The target was a SnoaL-like domain-containing protein from Pseudonocardiaceae, possibly a single domain of the full protein, and the starting design was an 88-residue minibinder.

Target: MQTTVHRLYAALAAGDVPAAAAVLRPDAVLHVPGTHPLAGEHAGIPAILEFLSATRARSDAGERIDVLDVLDGRDHVAVYCRVRAERGPATLDNPTVHLLRLEDDRVAEIWFHNREQAPVDAFWSGR

Starting design: SKEEQRRRTVAEVQRRLRERFPGFAIQWALLLGPDGEWVYYFYALPPDDREPPDVFSITQEEAERPLSPEVLRDLEDFAREAAAARAR

Backbone model:
Amino acid sequence: MQTTVHRLYAALAAGDVPAAAAVLRPDAVLHVPGTHPLAGEHAGIPAILEFLSATRARSDAGERIDVLDVLDGRDHVAVYCRVRAERGPATLDNPTVHLLRLEDDRVAEIWFHNREQAPVDAFWSGR
Amino acid sequence: SKEEQRRRTVAEVQRRLRERFPGFAIQWALLLGPDGEWVYYFYALPPDDREPPDVFSITQEEAERPLSPEVLRDLEDFAREAAAARAR
């Protein structure tokens, strides 16, 4: 499970769309919490990758994810990380857990469990 | 207009991919990459969800004109390589 999760995060960091698509299930769903414009369910490989594109469009360089630990369960992986982004003087520094459910060695669902939601909402709602 | 041409070119790529990938679902998205370039990615989703999709792409600049001979060759090469991989 950790190899699949490592491959996903490496592909996302590199903008390697074929590599990212290879580790997601076709019916994968990303659940983004909050009240900002990017919040909600993003279902399927194209929609999940469009979410990442949207973060780049709404910030200077998209999100940077510093992985601090990867915790394996039976069919879930918890990725303890910090997610950073900038837009001019505005900054996001979000301690969070990404919970991933794996199915057939591919990512089937993703949830973001942010320590504090309000700063995340504020950052992505700004222009 | 460029938008109209982009729609025509994207539709033509999708149509050609459907011909080369019978039974697959052909989906696409326009994505902004880390280098600031907009790229159309086409996902050839197999009917059996056990295999990952094959992914083809053209830049937004390439989509703003009719398919060039270079892009057509790239598409044919992509389809040939994907078919060879499935045969193994």

The binder laid its strands across a mostly helical face of the target. Its Leu31, Tyr41 and Tyr43 met a nonpolar patch formed by target Val17, Ala21, Ile45, Pro46 and Leu49. On one side, binder Leu32 and Pro34 lay against target Arg56; on the other, binder Asp49 paired with target Arg25. All structures and outcomes here were computed, and none was measured in an assay.

## Variant 1: position 41

Phenylalanine went in place of the binder's Tyr41, a strand residue resting on target Val17. The prediction was a weaker binder. The ring still met Val17, so the contacts did not explain the cost of removing the hydroxyl.

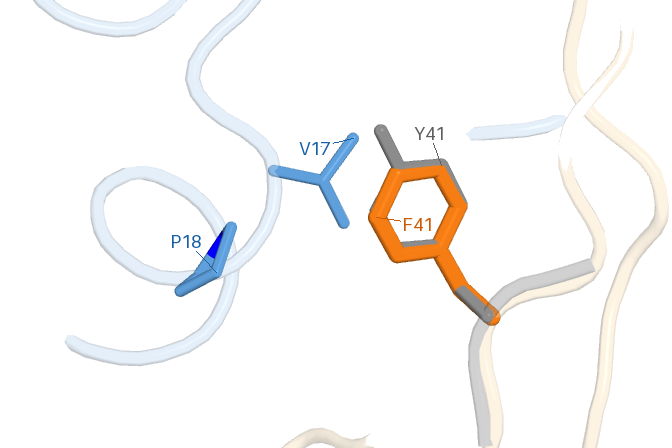
Phenylalanine in place of Tyr41 near target Val17 and Pro18, with the old side chain gray, the new one orange and target residues blue. These views use one predicted model apiece and draw its polar contacts as dashes; the text goes by what most predictions agree on, which may be fewer bonds.

## Variant 2: position 32

Glutamate went in place of Leu32, a first-strand residue that packed against target Arg56 and Ala57 and made backbone hydrogen bonds with Ser53 and Arg56. This binder was predicted to fall far short of the working design. It could not be placed reliably on the target. Despite the nearby arginine, the site probably needed nonpolar packing more than an opposite charge.

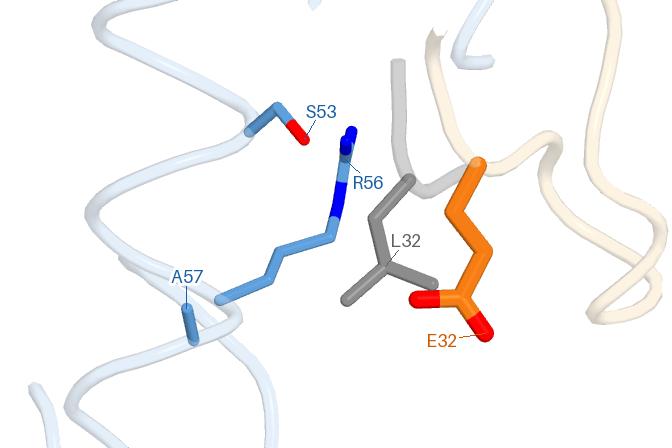
Glutamate in place of Leu32, with target Ser53, Arg56 and Ala57.

## Variant 3: position 49

Glutamate went in place of the binder's loop residue Asp49, which formed a salt bridge with target Arg25, a backbone hydrogen bond with Arg106 and a contact with Pro26. After the change, predicted affinity was lower. Both polar links survived, but the Pro26 contact went, and the longer side chain brought its charge near target Asp27, probably causing repulsion.

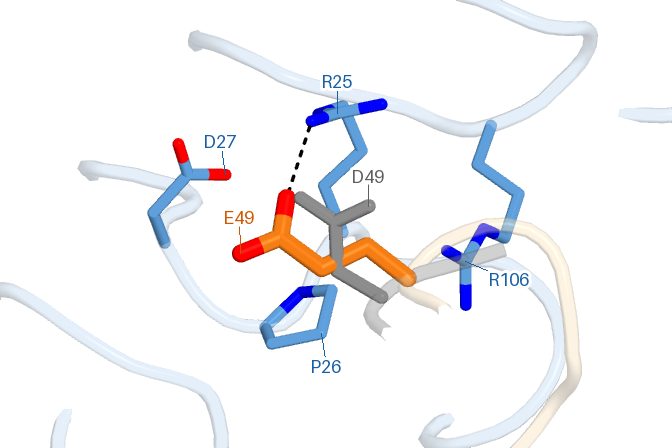
Glutamate in place of Asp49, with target Arg25, Pro26, Asp27 and Arg106.

## Variant 4: position 34

Histidine went in place of Pro34, a loop residue against target Gly15 and Arg56. The result was probably a weaker binder. Histidine kept those contacts and added target Ala14, so the cost may have come from losing proline's restraint on the loop.

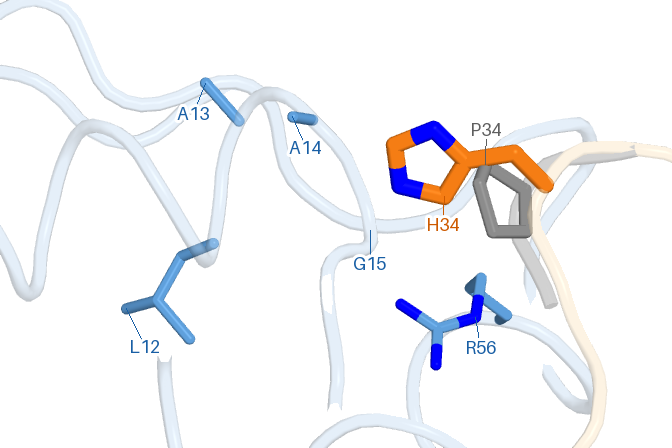
Histidine in place of Pro34, with target Leu12 to Gly15 and Arg56.

## Variant 5: position 34

Arginine went in place of the same Pro34, beside target Gly15 and Arg56. This binder was expected to underperform the working design. Arginine hydrogen-bonded to the backbone of target Ala13 and touched Ala14 and Gly15, but left Arg56. As with histidine, new contacts apparently could not make up for the rigid proline.

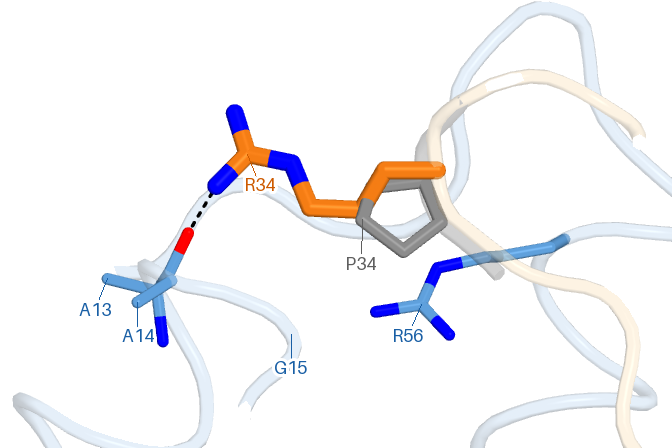
Arginine in place of Pro34, with target Ala13, Ala14, Gly15 and Arg56.

## Variant 6: position 53

Tryptophan went in place of the binder's Pro53, a loop residue seated on target Ala21 and Ile45. Afterward, computed affinity was far lower. No dependable bound arrangement emerged; the large indole may have crowded the site or disturbed the loop.

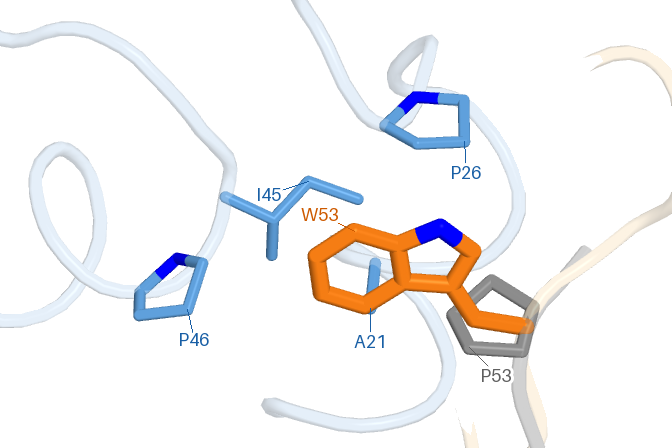
Tryptophan in place of Pro53, with target Ala21, Pro26, Ile45 and Pro46.

## Variant 7: positions 33, 51 and 60

Glutamine went in place of Gly33, leucine in place of Glu51, and methionine in place of Gln60. The strand glycine had grazed target Arg56, the loop glutamate had grazed Arg106, and the helical glutamine had no lasting target contact. The prediction was a much stronger binder, and all three changes entered the working design.

Gln33 lay against target Gly15 and hydrogen-bonded to its backbone, while Leu51 and Met60 added no contacts. Binder Pro34 gained target Ala14, although Leu31 left target Val17 and Tyr43 left target Ala21. Replacing glycine may have steadied the strand, but no change could be credited alone.

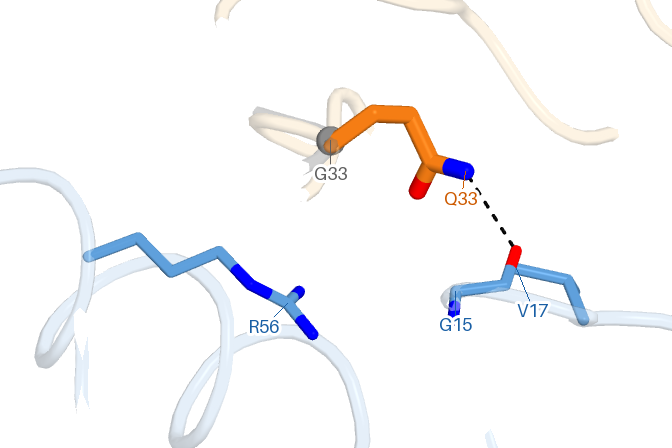
Glutamine in place of Gly33, with target Gly15, Val17 and Arg56.

## Variant 8: position 45

Phenylalanine went in place of the binder's Leu45, a second-strand residue with no consistent target contact. This binder was predicted to outbind the working design, and replaced it. The ring reached target Pro26, Ile45 and Pro46. That extra nonpolar packing apparently outweighed losing the Asp49 salt bridge and the contact between binder Gln27 and target Pro46.

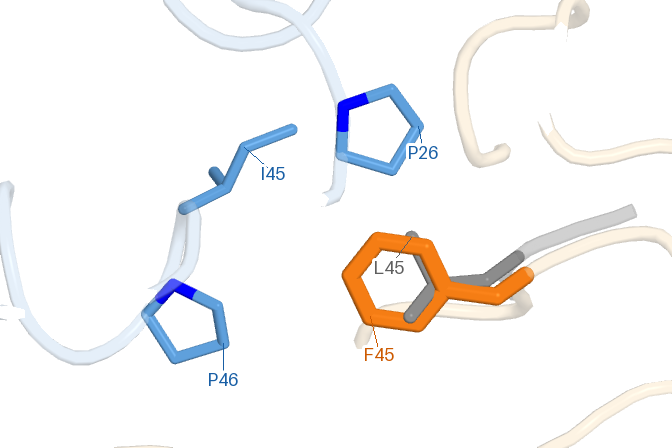
Phenylalanine in place of Leu45, with target Pro26, Ile45 and Pro46.

## Variant 9: positions 27, 32 and 45

Leucine went in place of the binder's Gln27, isoleucine in place of Leu32, and tyrosine in place of Phe45. Gln27 had skimmed target Pro46, Leu32 had held the Ser53 to Ala57 stretch, and Phe45 had covered Pro26, Ile45 and Pro46. After these changes, predicted affinity was much lower.

Leu27 packed against Pro46 and Ile32 preserved leucine's contacts, but Tyr45 retained only Pro26. Its hydroxyl may have suited the nonpolar patch poorly, though that change was not isolated.

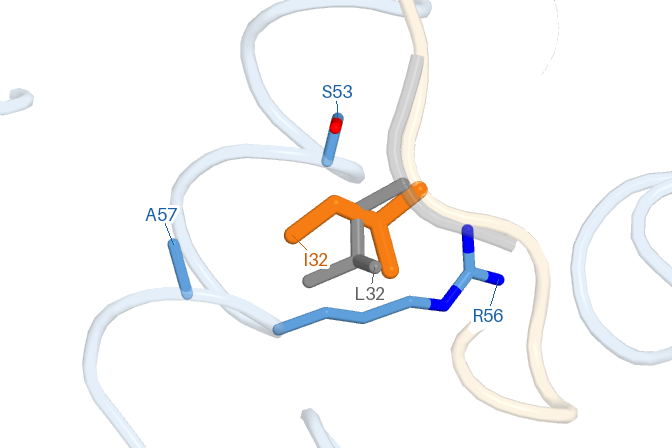
Isoleucine in place of Leu32, with target Ser53, Arg56 and Ala57.

## Variant 10: positions 31, 32 and 51

Valine went in place of Leu31, isoleucine in place of Leu32, and phenylalanine in place of Leu51. Leu31 had packed against target Leu49, Glu50 and Ser53, Leu32 against Arg56 and Ala57, and Leu51 had brushed Pro26 and Arg106. This was probably a far weaker binder.

Val31 only grazed the target, Ile32 added packing on Ser53, and Phe51 remained peripheral. The Asp49 salt bridge returned and binder Pro52 met target Ala22. Valine's shorter reach was a plausible cause, but isoleucine, shared with the previous variant, could also have contributed.

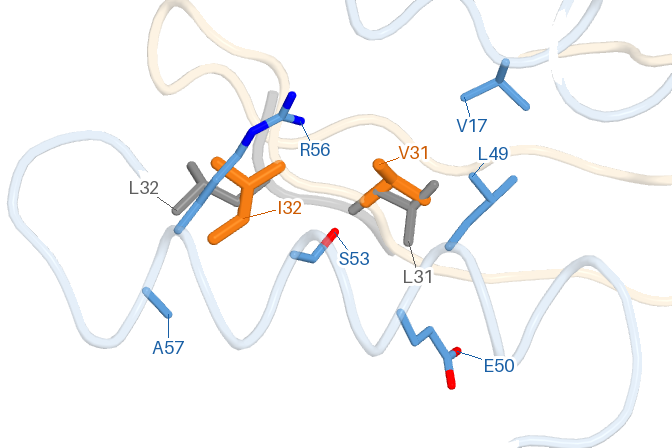
Isoleucine in place of Leu32 and valine in place of Leu31, with target Val17, Leu49, Glu50, Ser53, Arg56 and Ala57.

## Variant 11: position 43

Phenylalanine went in place of Tyr43, which sat on the second strand against target Val17, Ile45, Pro46 and Leu49. This binder was expected to outbind the working design, and the change was kept. The ring held the same partners, binder Gln27 and Ala29 settled onto target Pro46, and Leu32 took over from Leu31 in packing against target Ser53. Removing the hydroxyl probably spared a polar group from burial in nonpolar surroundings.

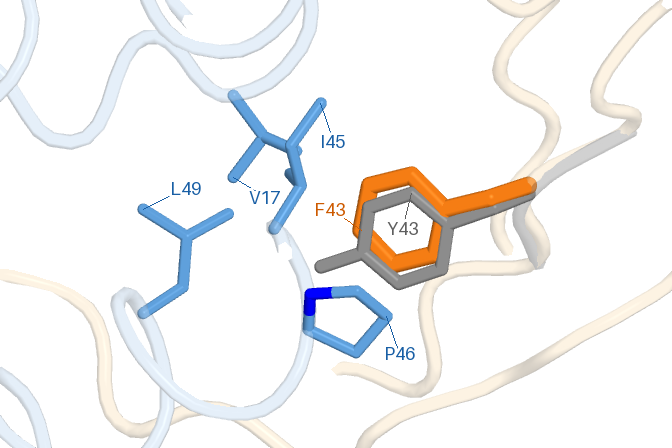
Phenylalanine in place of Tyr43, with target Val17, Ile45, Pro46 and Leu49.

## Variant 12: positions 29, 34 and 41

Aspartate went in place of Ala29, alanine in place of Pro34, and phenylalanine in place of Tyr41. Ala29 had touched target Pro46 and Glu50, Pro34 had touched Ala14, Gly15 and Arg56, and Tyr41 had touched Val17. Afterward, modelled affinity was far lower.

Asp29 lost Pro46 and faced the like charge of Glu50, while Ala34 merely brushed Arg56. Phe41 kept Val17, but had already been unfavorable alone. All three changes may have contributed.

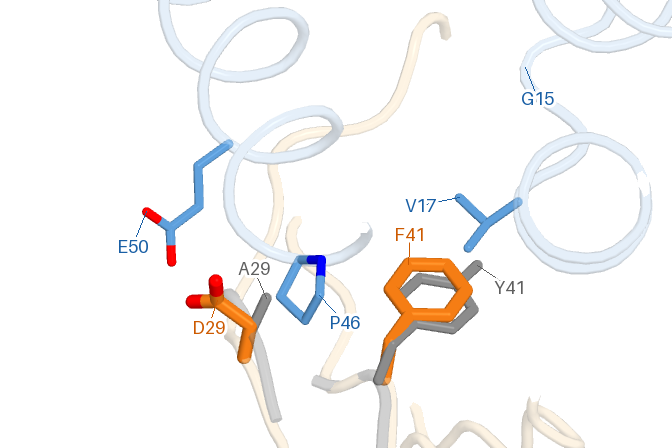
Aspartate in place of Ala29 and phenylalanine in place of Tyr41, with target Gly15, Val17, Pro46 and Glu50.

## Variant 13: positions 43, 51 and 53

Tyrosine went in place of Phe43, asparagine in place of Leu51, and isoleucine in place of Pro53. Phe43 had covered the central nonpolar patch, Leu51 had grazed target Arg106, and Pro53 had rested on target Ala21 and Ile45. The prediction was a much weaker binder.

Tyr43 lost target Val17 and Ile45, Asn51 made no lasting contact, and Ile53 added target Pro26. Restoring the hydroxyl probably explained part of the decline, and losing the loop proline may have added to it.

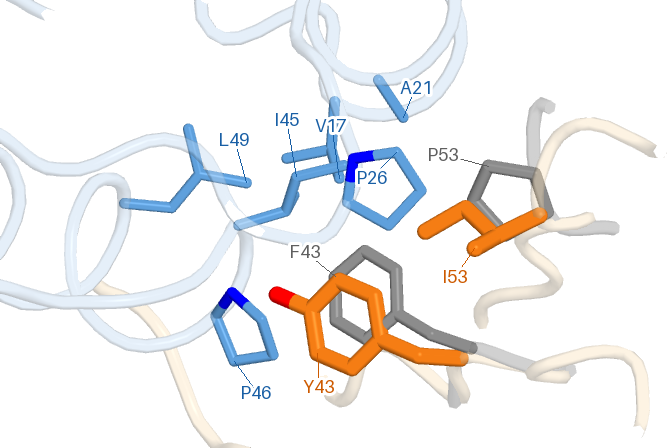
Tyrosine in place of Phe43 and isoleucine in place of Pro53, with target Val17, Ala21, Pro26, Ile45, Pro46 and Leu49.

## Variant 14: positions 32, 33 and 43

Tryptophan went in place of Leu32, arginine in place of Gln33, and valine in place of Phe43. The old residues had held target Ser53, Arg56 and Ala57, the Gly15 backbone, and the central patch, respectively. This binder was predicted to trail the working design by a wide margin. Its position on the target was uncertain. Excess bulk at 32, positive charge near target Arg56 and a gap at 43 were all possible causes.

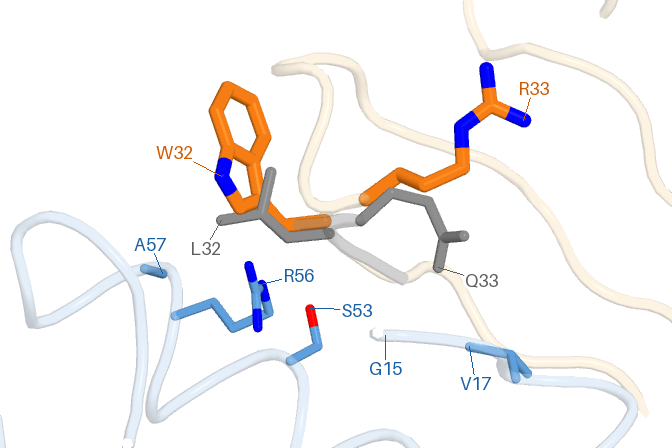
Tryptophan in place of Leu32 and arginine in place of Gln33, with target Gly15, Val17, Ser53, Arg56 and Ala57.

## Variant 15: position 30

Phenylalanine went in place of Leu30, a strand residue that scarcely reached target Glu50. After the change, predicted affinity was about the same, and leucine stayed. The ring only skimmed target Glu50 and Ser53, with small shifts elsewhere, suggesting that this side chain lay mostly outside the interface.

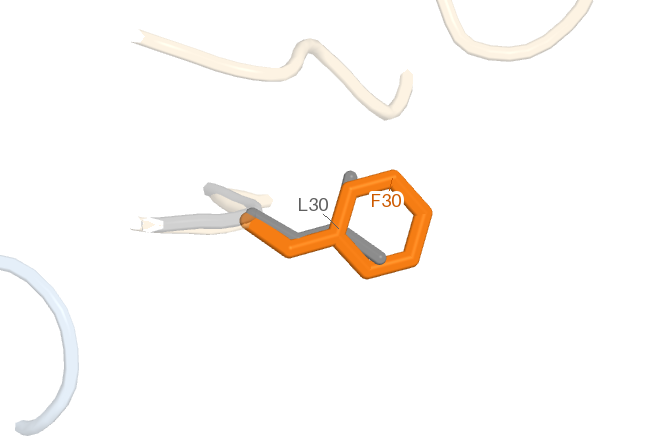
Phenylalanine in place of Leu30, with no target residue near enough to draw.

## Variant 16: position 33

Glutamate went in place of Gln33, which touched target Gly15 and hydrogen-bonded to its backbone. This was probably a neutral change for binding, and glutamine stayed. Glu33 lost the bond and only grazed Gly15 and Arg56. Either the bond mattered little, or attraction to the arginine compensated.

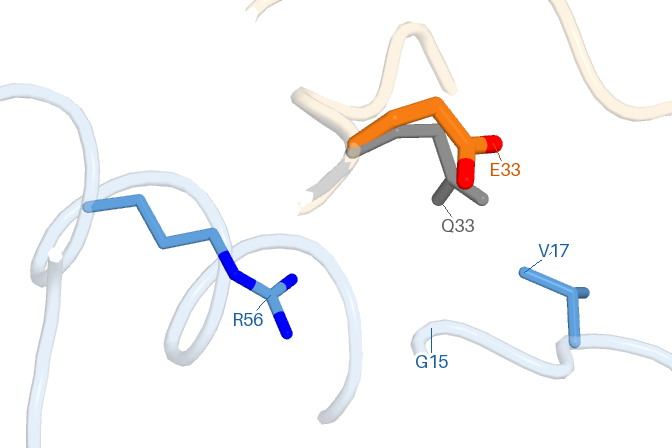
Glutamate in place of Gln33, with target Gly15, Val17 and Arg56.

## The final design and the target's preferences

The best design was variant 11, carrying Gln33, Phe43, Phe45, Leu51 and Met60. It was predicted to bind far better than the start, with a confidently modelled interface that included the Asp49 salt bridge.

Final design: SKEEQRRRTVAEVQRRLRERFPGFAIQWALLLQPDGEWVYYFFAFPPDDRLPPDVFSITMEEAERPLSPEVLRDLEDFAREAAAARAR

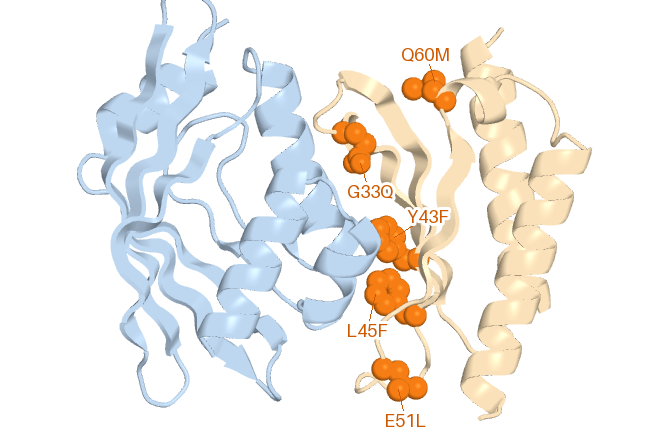
The final complex, with the target pale blue, the binder pale orange and side chains differing from the start as orange spheres.

The predictions favored phenylalanine at binder positions 43 and 45, covering target Val17, Pro26, Ile45, Pro46 and Leu49. A hydroxyl was disfavored at 43 and possibly at 45, yet tyrosine was preferred at 41. Along the first strand, they favored leucine at 32 and, less certainly, leucine at 31 and alanine at 29, against the target helix running from Pro46 to Ala57. Position 33 accepted glutamine or glutamate, and position 30 leucine or phenylalanine. In the loops, they favored proline at 34 and 53 and the short aspartate at 49, facing target Arg25.

They argued against charge at 32, a bulky ring at 53, and acidic side chains reaching toward target Asp27 or, probably, Glu50. Added contacts did not by themselves bring stronger predicted binding, particularly when they cost a loop proline.